Biochemist: The target is a YdhG-like domain-containing protein from Actinomycetes.

Target sequence: MPGELEAMLAGLEEPTRAAVVRVYDRARALVPDAVDGLGYGMPALVHRGRPLVAVRPAARHIGLYPFSPAAIDAVRPELVGFALSKGTVRFTPERPVPDDVLDRLLTVRRDEIECA

Starting nanobody, numbered sequentially rather than by an antibody scheme: EVQLVESGGGVVQPGGSLRLSCAASGFTLSKAGTYWYRQAAGIERELIASIYRDGSISYVDSVKGRFTISRDNSENTMYLQMNSLRAEDTGLYYCARLQRRKGPGPGGGPGGYIYWGQGTLVTVSS

This is the structural model for those sequences.
Amino acid sequence: MPGELEAMLAGLEEPTRAAVVRVYDRARALVPDAVDGLGYGMPALVHRGRPLVAVRPAARHIGLYPFSPAAIDAVRPELVGFALSKGTVRFTPERPVPDDVLDRLLTVRRDEIECA
Amino acid sequence: EVQLVESGGGVVQPGGSLRLSCAASGFTLSKAGTYWYRQAAGIERELIASIYRDGSISYVDSVKGRFTISRDNSENTMYLQMNSLRAEDTGLYYCARLQRRKGPGPGGGPGGYIYWGQGTLVTVSS
Repeated sequence: MPGELEAMLAGLEEPTRAAVVRVYDRARALVPDAVDGLGYGMPALVHRGRPLVAVRPAARHIGLYPFSPAAIDAVRPELVGFALSKGTVRFTPERPVPDDVLDRLLTVRRDEIECA
Repeated sequence: EVQLVESGGGVVQPGGSLRLSCAASGFTLSKAGTYWYRQAAGIERELIASIYRDGSISYVDSVKGRFTISRDNSENTMYLQMNSLRAEDTGLYYCARLQRRKGPGPGGGPGGYIYWGQGTLVTVSS
């Protein structure tokens, strides 16, 4: 399923596209071997055959999906003020997940994938 | 059985130092991320320092330059060296570890959870 992430990004308007691209850029920096693919049928970055992260725009927010309740739990106190649902952190272009928190969250998910 | 046992907590004056230890048994410490958290009275635990599977290290801003996380793989032990301690560093300090659940997780990967030790108390009295 190569190219589905690229196609999704091409369909976004600013400022949503920039907010989505930022998350993927940081994930690629943390996990240089990650490739475009699918997680639960949605466009995602994939590491060692397992979904690392997906970012899904919605009408009123952007969903950050690390595919990991453990990664969210690890940084939960740093996510005060963000709407959380099972496996999802909701943010907006105006209030992104801070870079350092995002990096910690994604690194926990990377480690979860790599310790399997 | 996985166990994490913290030690080294105590009472110290502001400006002082303590070294906390986290002895791990039932797993190899270097195979997954390991973390230090602290909890002041009435507040949720906060992550303060991490050493990840690849050996890379992360600190939150409030402890950068004062605390140093390290790991001794031959002893299967993680450490937190705490220097220049302040009253606001008072709290219960936990080591924690990313633990694997058995069985398939959603999205084709194994699920995980954070396992915490029982904690060691650090009191910085002014």

Structural biologist: All the structures are computer models, and the effects on binding are predicted from them rather than measured.

Biochemist: What does Asp54→Gly do in the nanobody's CDR2?

Structural biologist: The mutant ranks far worse than the start. Asp54 forms a salt bridge with target Arg110, and with glycine the nanobody cannot be placed reliably. Losing that charge pair is the likely cause.

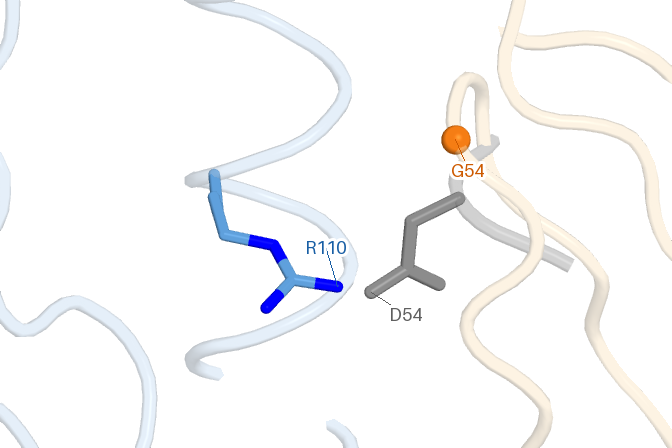
Asp54→Gly beside target Arg110, with the old side chain gray, the new one orange and target residues blue. Each close-up shows one of several predicted models, with close polar atoms joined by dashes; the discussion ignores those that don't recur across predictions.

Biochemist: And next door, Arg53→Lys?

Structural biologist: Despite keeping the charge, it also ranks far worse. Arg53 lies against target Asp111, Glu114 and Cys115, near the like-charged Arg48. Its backbone hydrogen-bonds to Asp111, and it makes both a salt bridge to Glu114 and a hydrogen bond to that residue's backbone. Lysine gives no dependable complex, so positive charge alone seems insufficient.

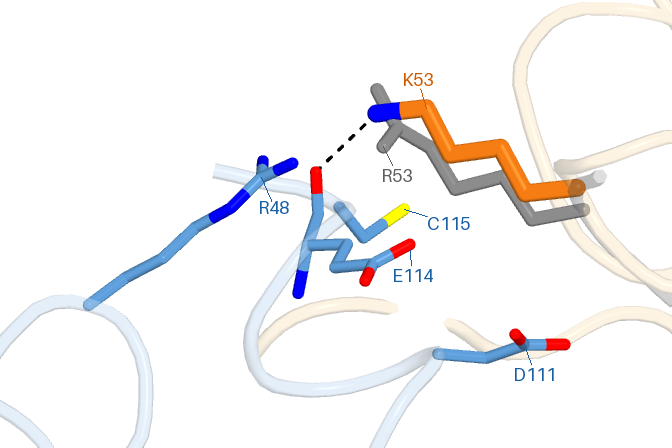
Arg53→Lys with target Arg48, Asp111, Glu114 and Cys115.

Biochemist: How about Tyr35→Ala in CDR1?

Structural biologist: That ranks far worse, so the start remains the running best. The tyrosine rests on target Val108, whereas the mutant's placement is uncertain. Alanine is probably too small to cover that hydrophobic side chain.

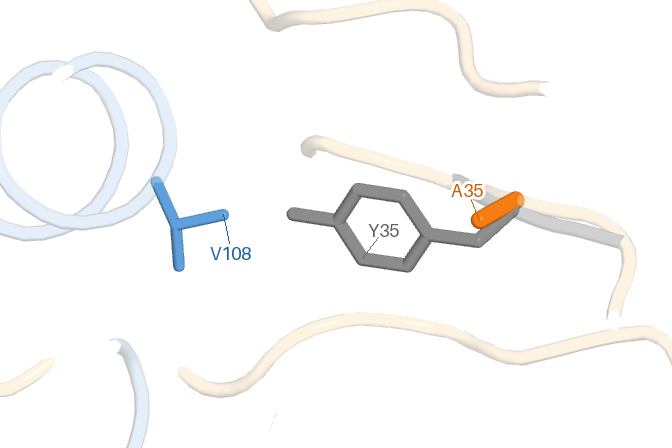
Tyr35→Ala, laid onto the earlier design's pose, with target Val108.

Biochemist: What happens with Gly111→Val in CDR3?

Structural biologist: It ranks better and becomes the running best. Both residues only graze target Glu112, but elsewhere nanobody Tyr37 now packs against target Ala74, and nanobody Arg100 against target Cys115. Valine may act indirectly, by restricting a flexible loop.

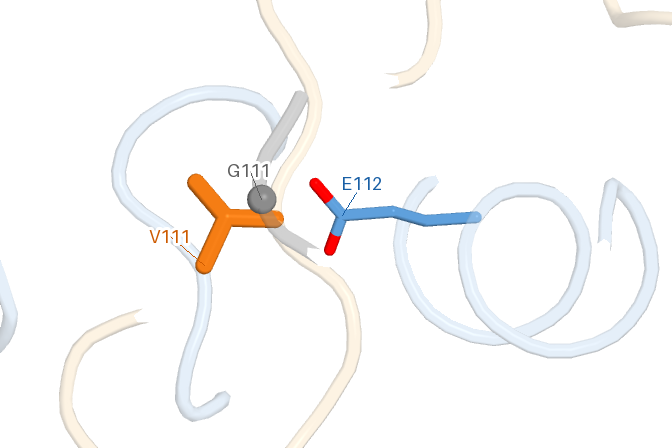
Gly111→Val with target Glu112.

Biochemist: Keeping that valine, what about Gly109→Asn in the same loop?

Structural biologist: This mutant ranks better, and the replacement is carried forward. Glycine has no consistent partner. Asparagine sits against target Pro51 and hydrogen-bonds to target Arg109 and the backbone of Phe67, while the backbone of nanobody Pro106 gains a bond to target Tyr40. The amide, both a donor and an acceptor, appears to anchor the loop.

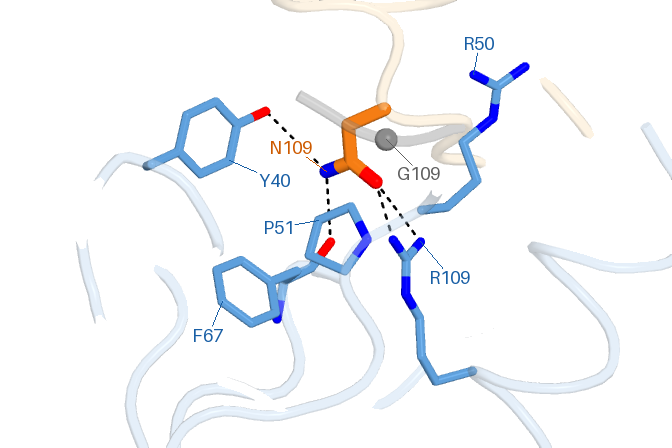
Gly109→Asn with target Tyr40, Arg50, Pro51, Phe67 and Arg109.

Biochemist: How does Val111→Tyr fare in CDR3?

Structural biologist: It ranks worse, so valine stays. In the running best, valine brushes target Phe67, Pro69, Arg109 and Glu112. Tyrosine settles against Pro69, so the contacts don't readily explain the drop, though the ring may be too bulky for this loop.

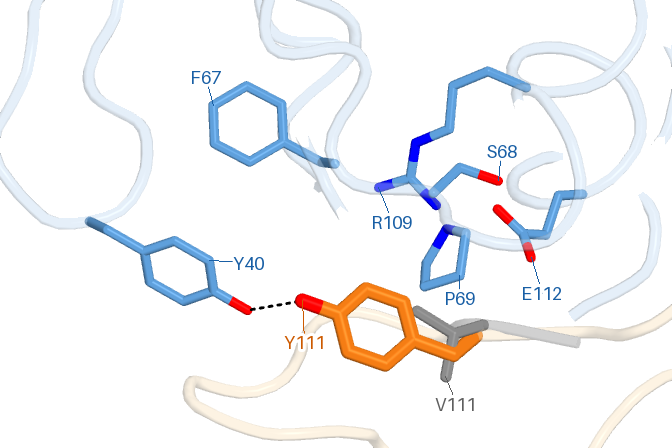
Val111→Tyr with target Tyr40, Phe67, Ser68, Pro69, Arg109 and Glu112.

Biochemist: Back in CDR2, what about Arg53→Leu?

Structural biologist: Leucine ranks better and joins Val111 and Asn109 in the running best. It keeps the backbone hydrogen bond to target Asp111 and the packing against Asp111 and Glu114. The Glu114 salt bridge and Cys115 contact go, but so does the positive charge near target Arg48. Relief of that repulsion may outweigh the losses, and lysine would not offer it.

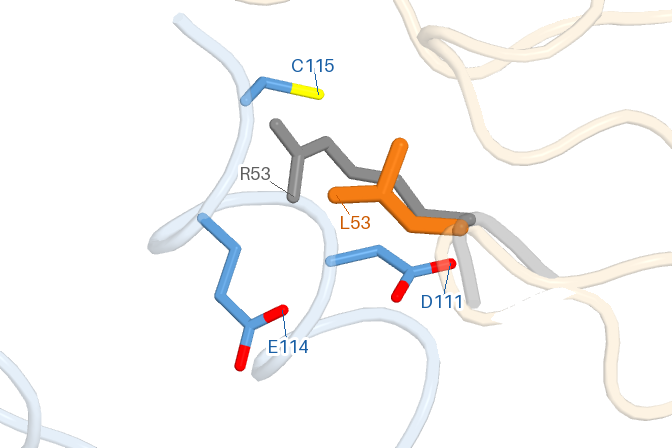
Arg53→Leu with target Asp111, Glu114 and Cys115.

Biochemist: And Gly112→Asn in CDR3?

Structural biologist: That one ranks worse. Glycine hydrogen-bonds to target Glu112 through its backbone, whereas asparagine uses its side chain to bond and pack there. Nanobody Leu53 picks up target Cys115, but the loop loses its bonds from Pro106 to target Tyr40 and from Asn109 to target Arg109, plus Pro110's packing against target Arg50. Making room for the side chain seems to shift the loop.

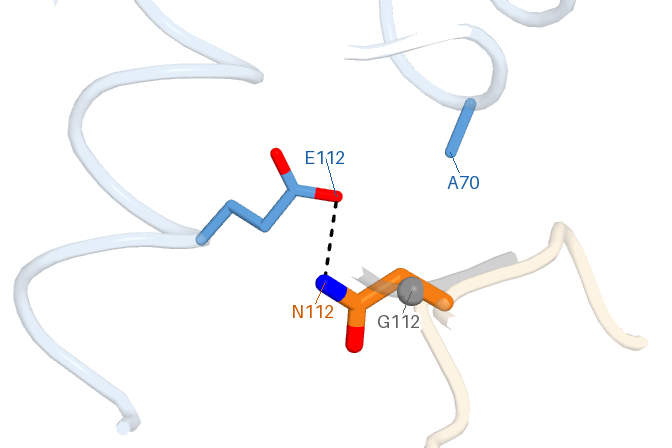
Gly112→Asn with target Ala70 and Glu112.

Biochemist: What does the neighboring replacement Tyr113→Thr do?

Structural biologist: Threonine ranks worse. Either residue makes only glancing contact with target Ala70, so the interface offers no clear explanation.

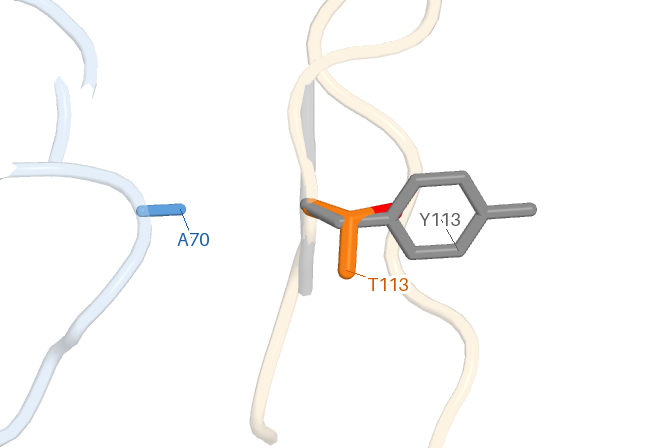
Tyr113→Thr with target Ala70.

Biochemist: What about Gly112→Val in that loop?

Structural biologist: The mutant ranks far worse than the running best. Valine meets target Ala116, but the backbone bond to target Glu112 disappears, as do the bonds from nanobody Pro106 and Asn109 to target Tyr40 and Arg109. Together with the asparagine result, this suggests the loop needs glycine's small size or backbone freedom here.

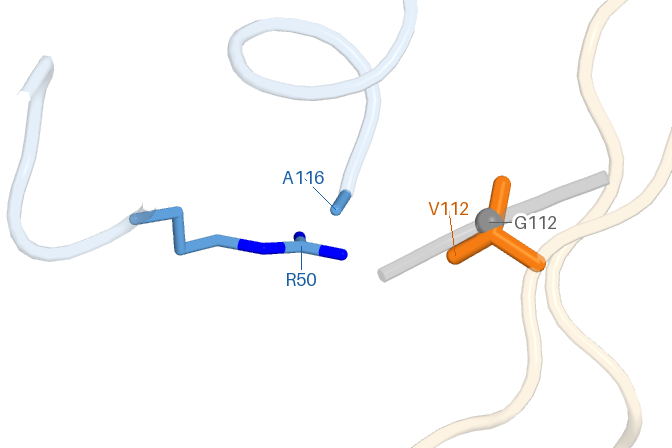
Gly112→Val, with the old binder laid onto the new pose, beside target Arg50 and Ala116.

Biochemist: How does Tyr52→Arg do in CDR2?

Structural biologist: It ranks far worse. Tyrosine lies across target Thr107 and Asp111, and with arginine no convincing arrangement emerges. Arginine could in principle pair with that aspartate, but a flat ring seems to suit this helix surface better.

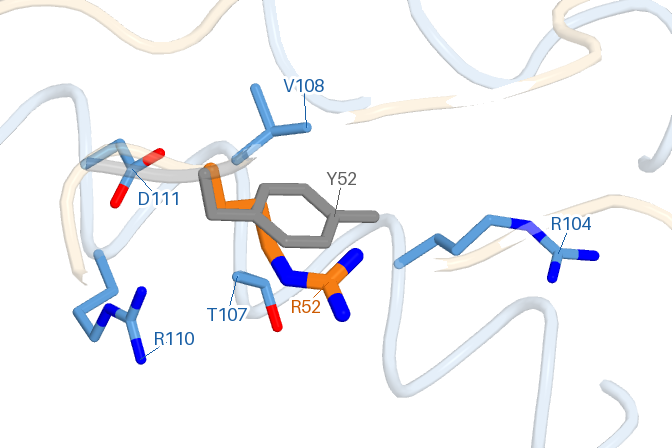
Tyr52→Arg, laid onto the earlier design's pose, with target Arg104, Thr107, Val108, Arg110 and Asp111.

Biochemist: And the CDR3 reversion, Asn109→Gly?

Structural biologist: Going back ranks worse. In the running best, asparagine hydrogen-bonds to target Tyr40, Arg109 and the Phe67 backbone, while glycine merely skims target Tyr40 and Arg50. That supports the amide's role as an anchor.

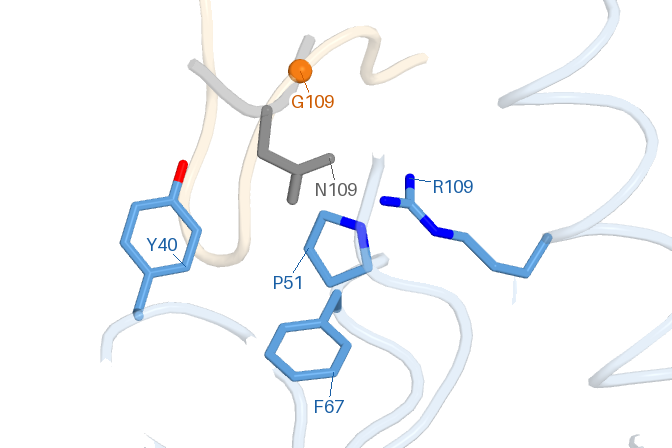
Asn109→Gly with target Tyr40, Pro51, Phe67 and Arg109.

Biochemist: What comes of Tyr59→Trp in CDR2?

Structural biologist: The larger ring ranks worse. Both side chains scarcely reach target Arg104, leaving the cause unclear.

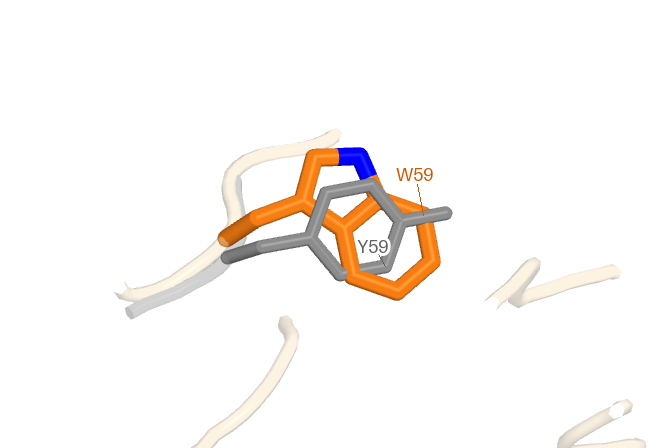
Tyr59→Trp, with no target residue close enough to be drawn.

Biochemist: And Ser58→Glu beside it?

Structural biologist: This replacement ranks far worse. Serine has only marginal contact with target Arg104, and although glutamate might be expected to attract it, the mutant has no trustworthy placement. That faint contact doesn't account for so large a drop.

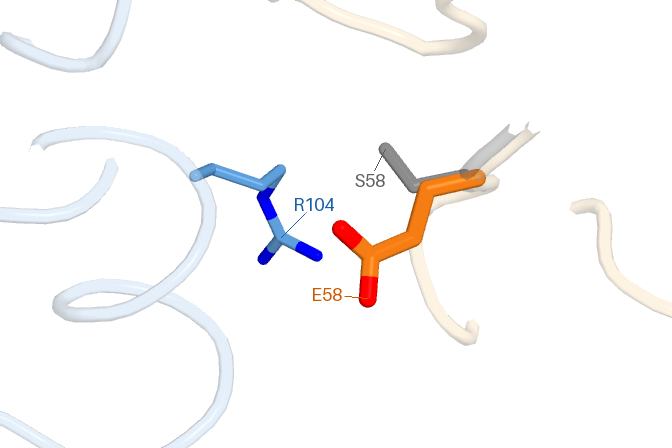
Ser58→Glu, laid onto the earlier design's pose, with target Arg104.

Biochemist: What about Leu53→His in CDR2?

Structural biologist: Histidine ranks worse, so leucine stays. It keeps leucine's contacts, adds packing against target Cys115 and hydrogen-bonds to target Glu114. The backbone of nanobody Gly33 also gains a bond to target Asp111, but nanobody Leu98 loses contact with target Val108. The new polar bonds may not repay that lost hydrophobic packing.

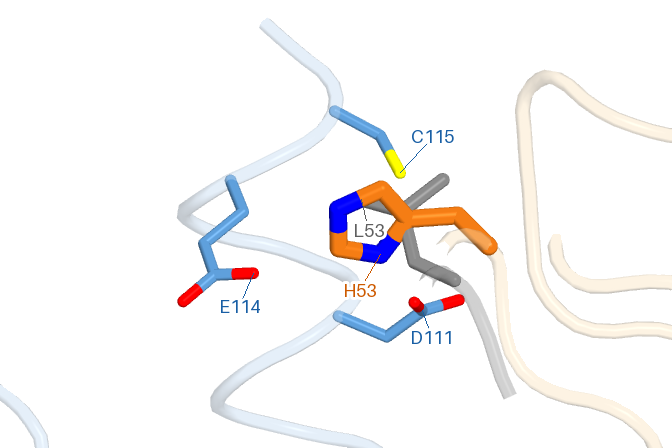
Leu53→His with target Asp111, Glu114 and Cys115.

Biochemist: Which design ranks best overall?

Structural biologist: The one combining Arg53→Leu, Gly109→Asn and Gly111→Val. It ranks far better than the start, and its interface is predicted with confidence.

Its sequence: EVQLVESGGGVVQPGGSLRLSCAASGFTLSKAGTYWYRQAAGIERELIASIYLDGSISYVDSVKGRFTISRDNSENTMYLQMNSLRAEDTGLYYCARLQRRKGPGPGGNPVGYIYWGQGTLVTVSS

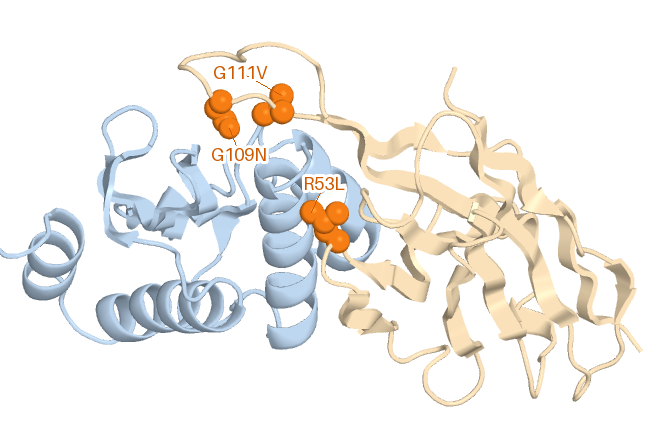
The whole final complex, with the target pale blue, the binder pale orange and side chains that differ from the start as orange spheres.

Biochemist: So what does this target want from a binder?

Structural biologist: The predictions favor aromatic and aliphatic side chains along the target helix that includes Thr107 through Glu114, supplied by nanobody Tyr35, Tyr52, Leu53 and Leu98, with acidic Asp54 facing target Arg110. Nanobody Tyr37 and Ile114 contact target Ala74, although they, like Leu98, are not varied here.

In CDR3, they favor an amide at 109 to bond with target Tyr40, Phe67 and Arg109. Valine is preferred at nanobody position 111, where it rests against target Pro69 in the final model, and glycine at 112, whose backbone bonds to target Glu112.

They disfavor, on the nanobody, positive charge at 52 or 53, histidine in place of Leu53, stripping the side chains at 35, 54 or 109, and added bulk at Val111 or Gly112. Ser58, Tyr59 and Tyr113 also rank better than their replacements, so light contact with the target does not mean a position is free to change.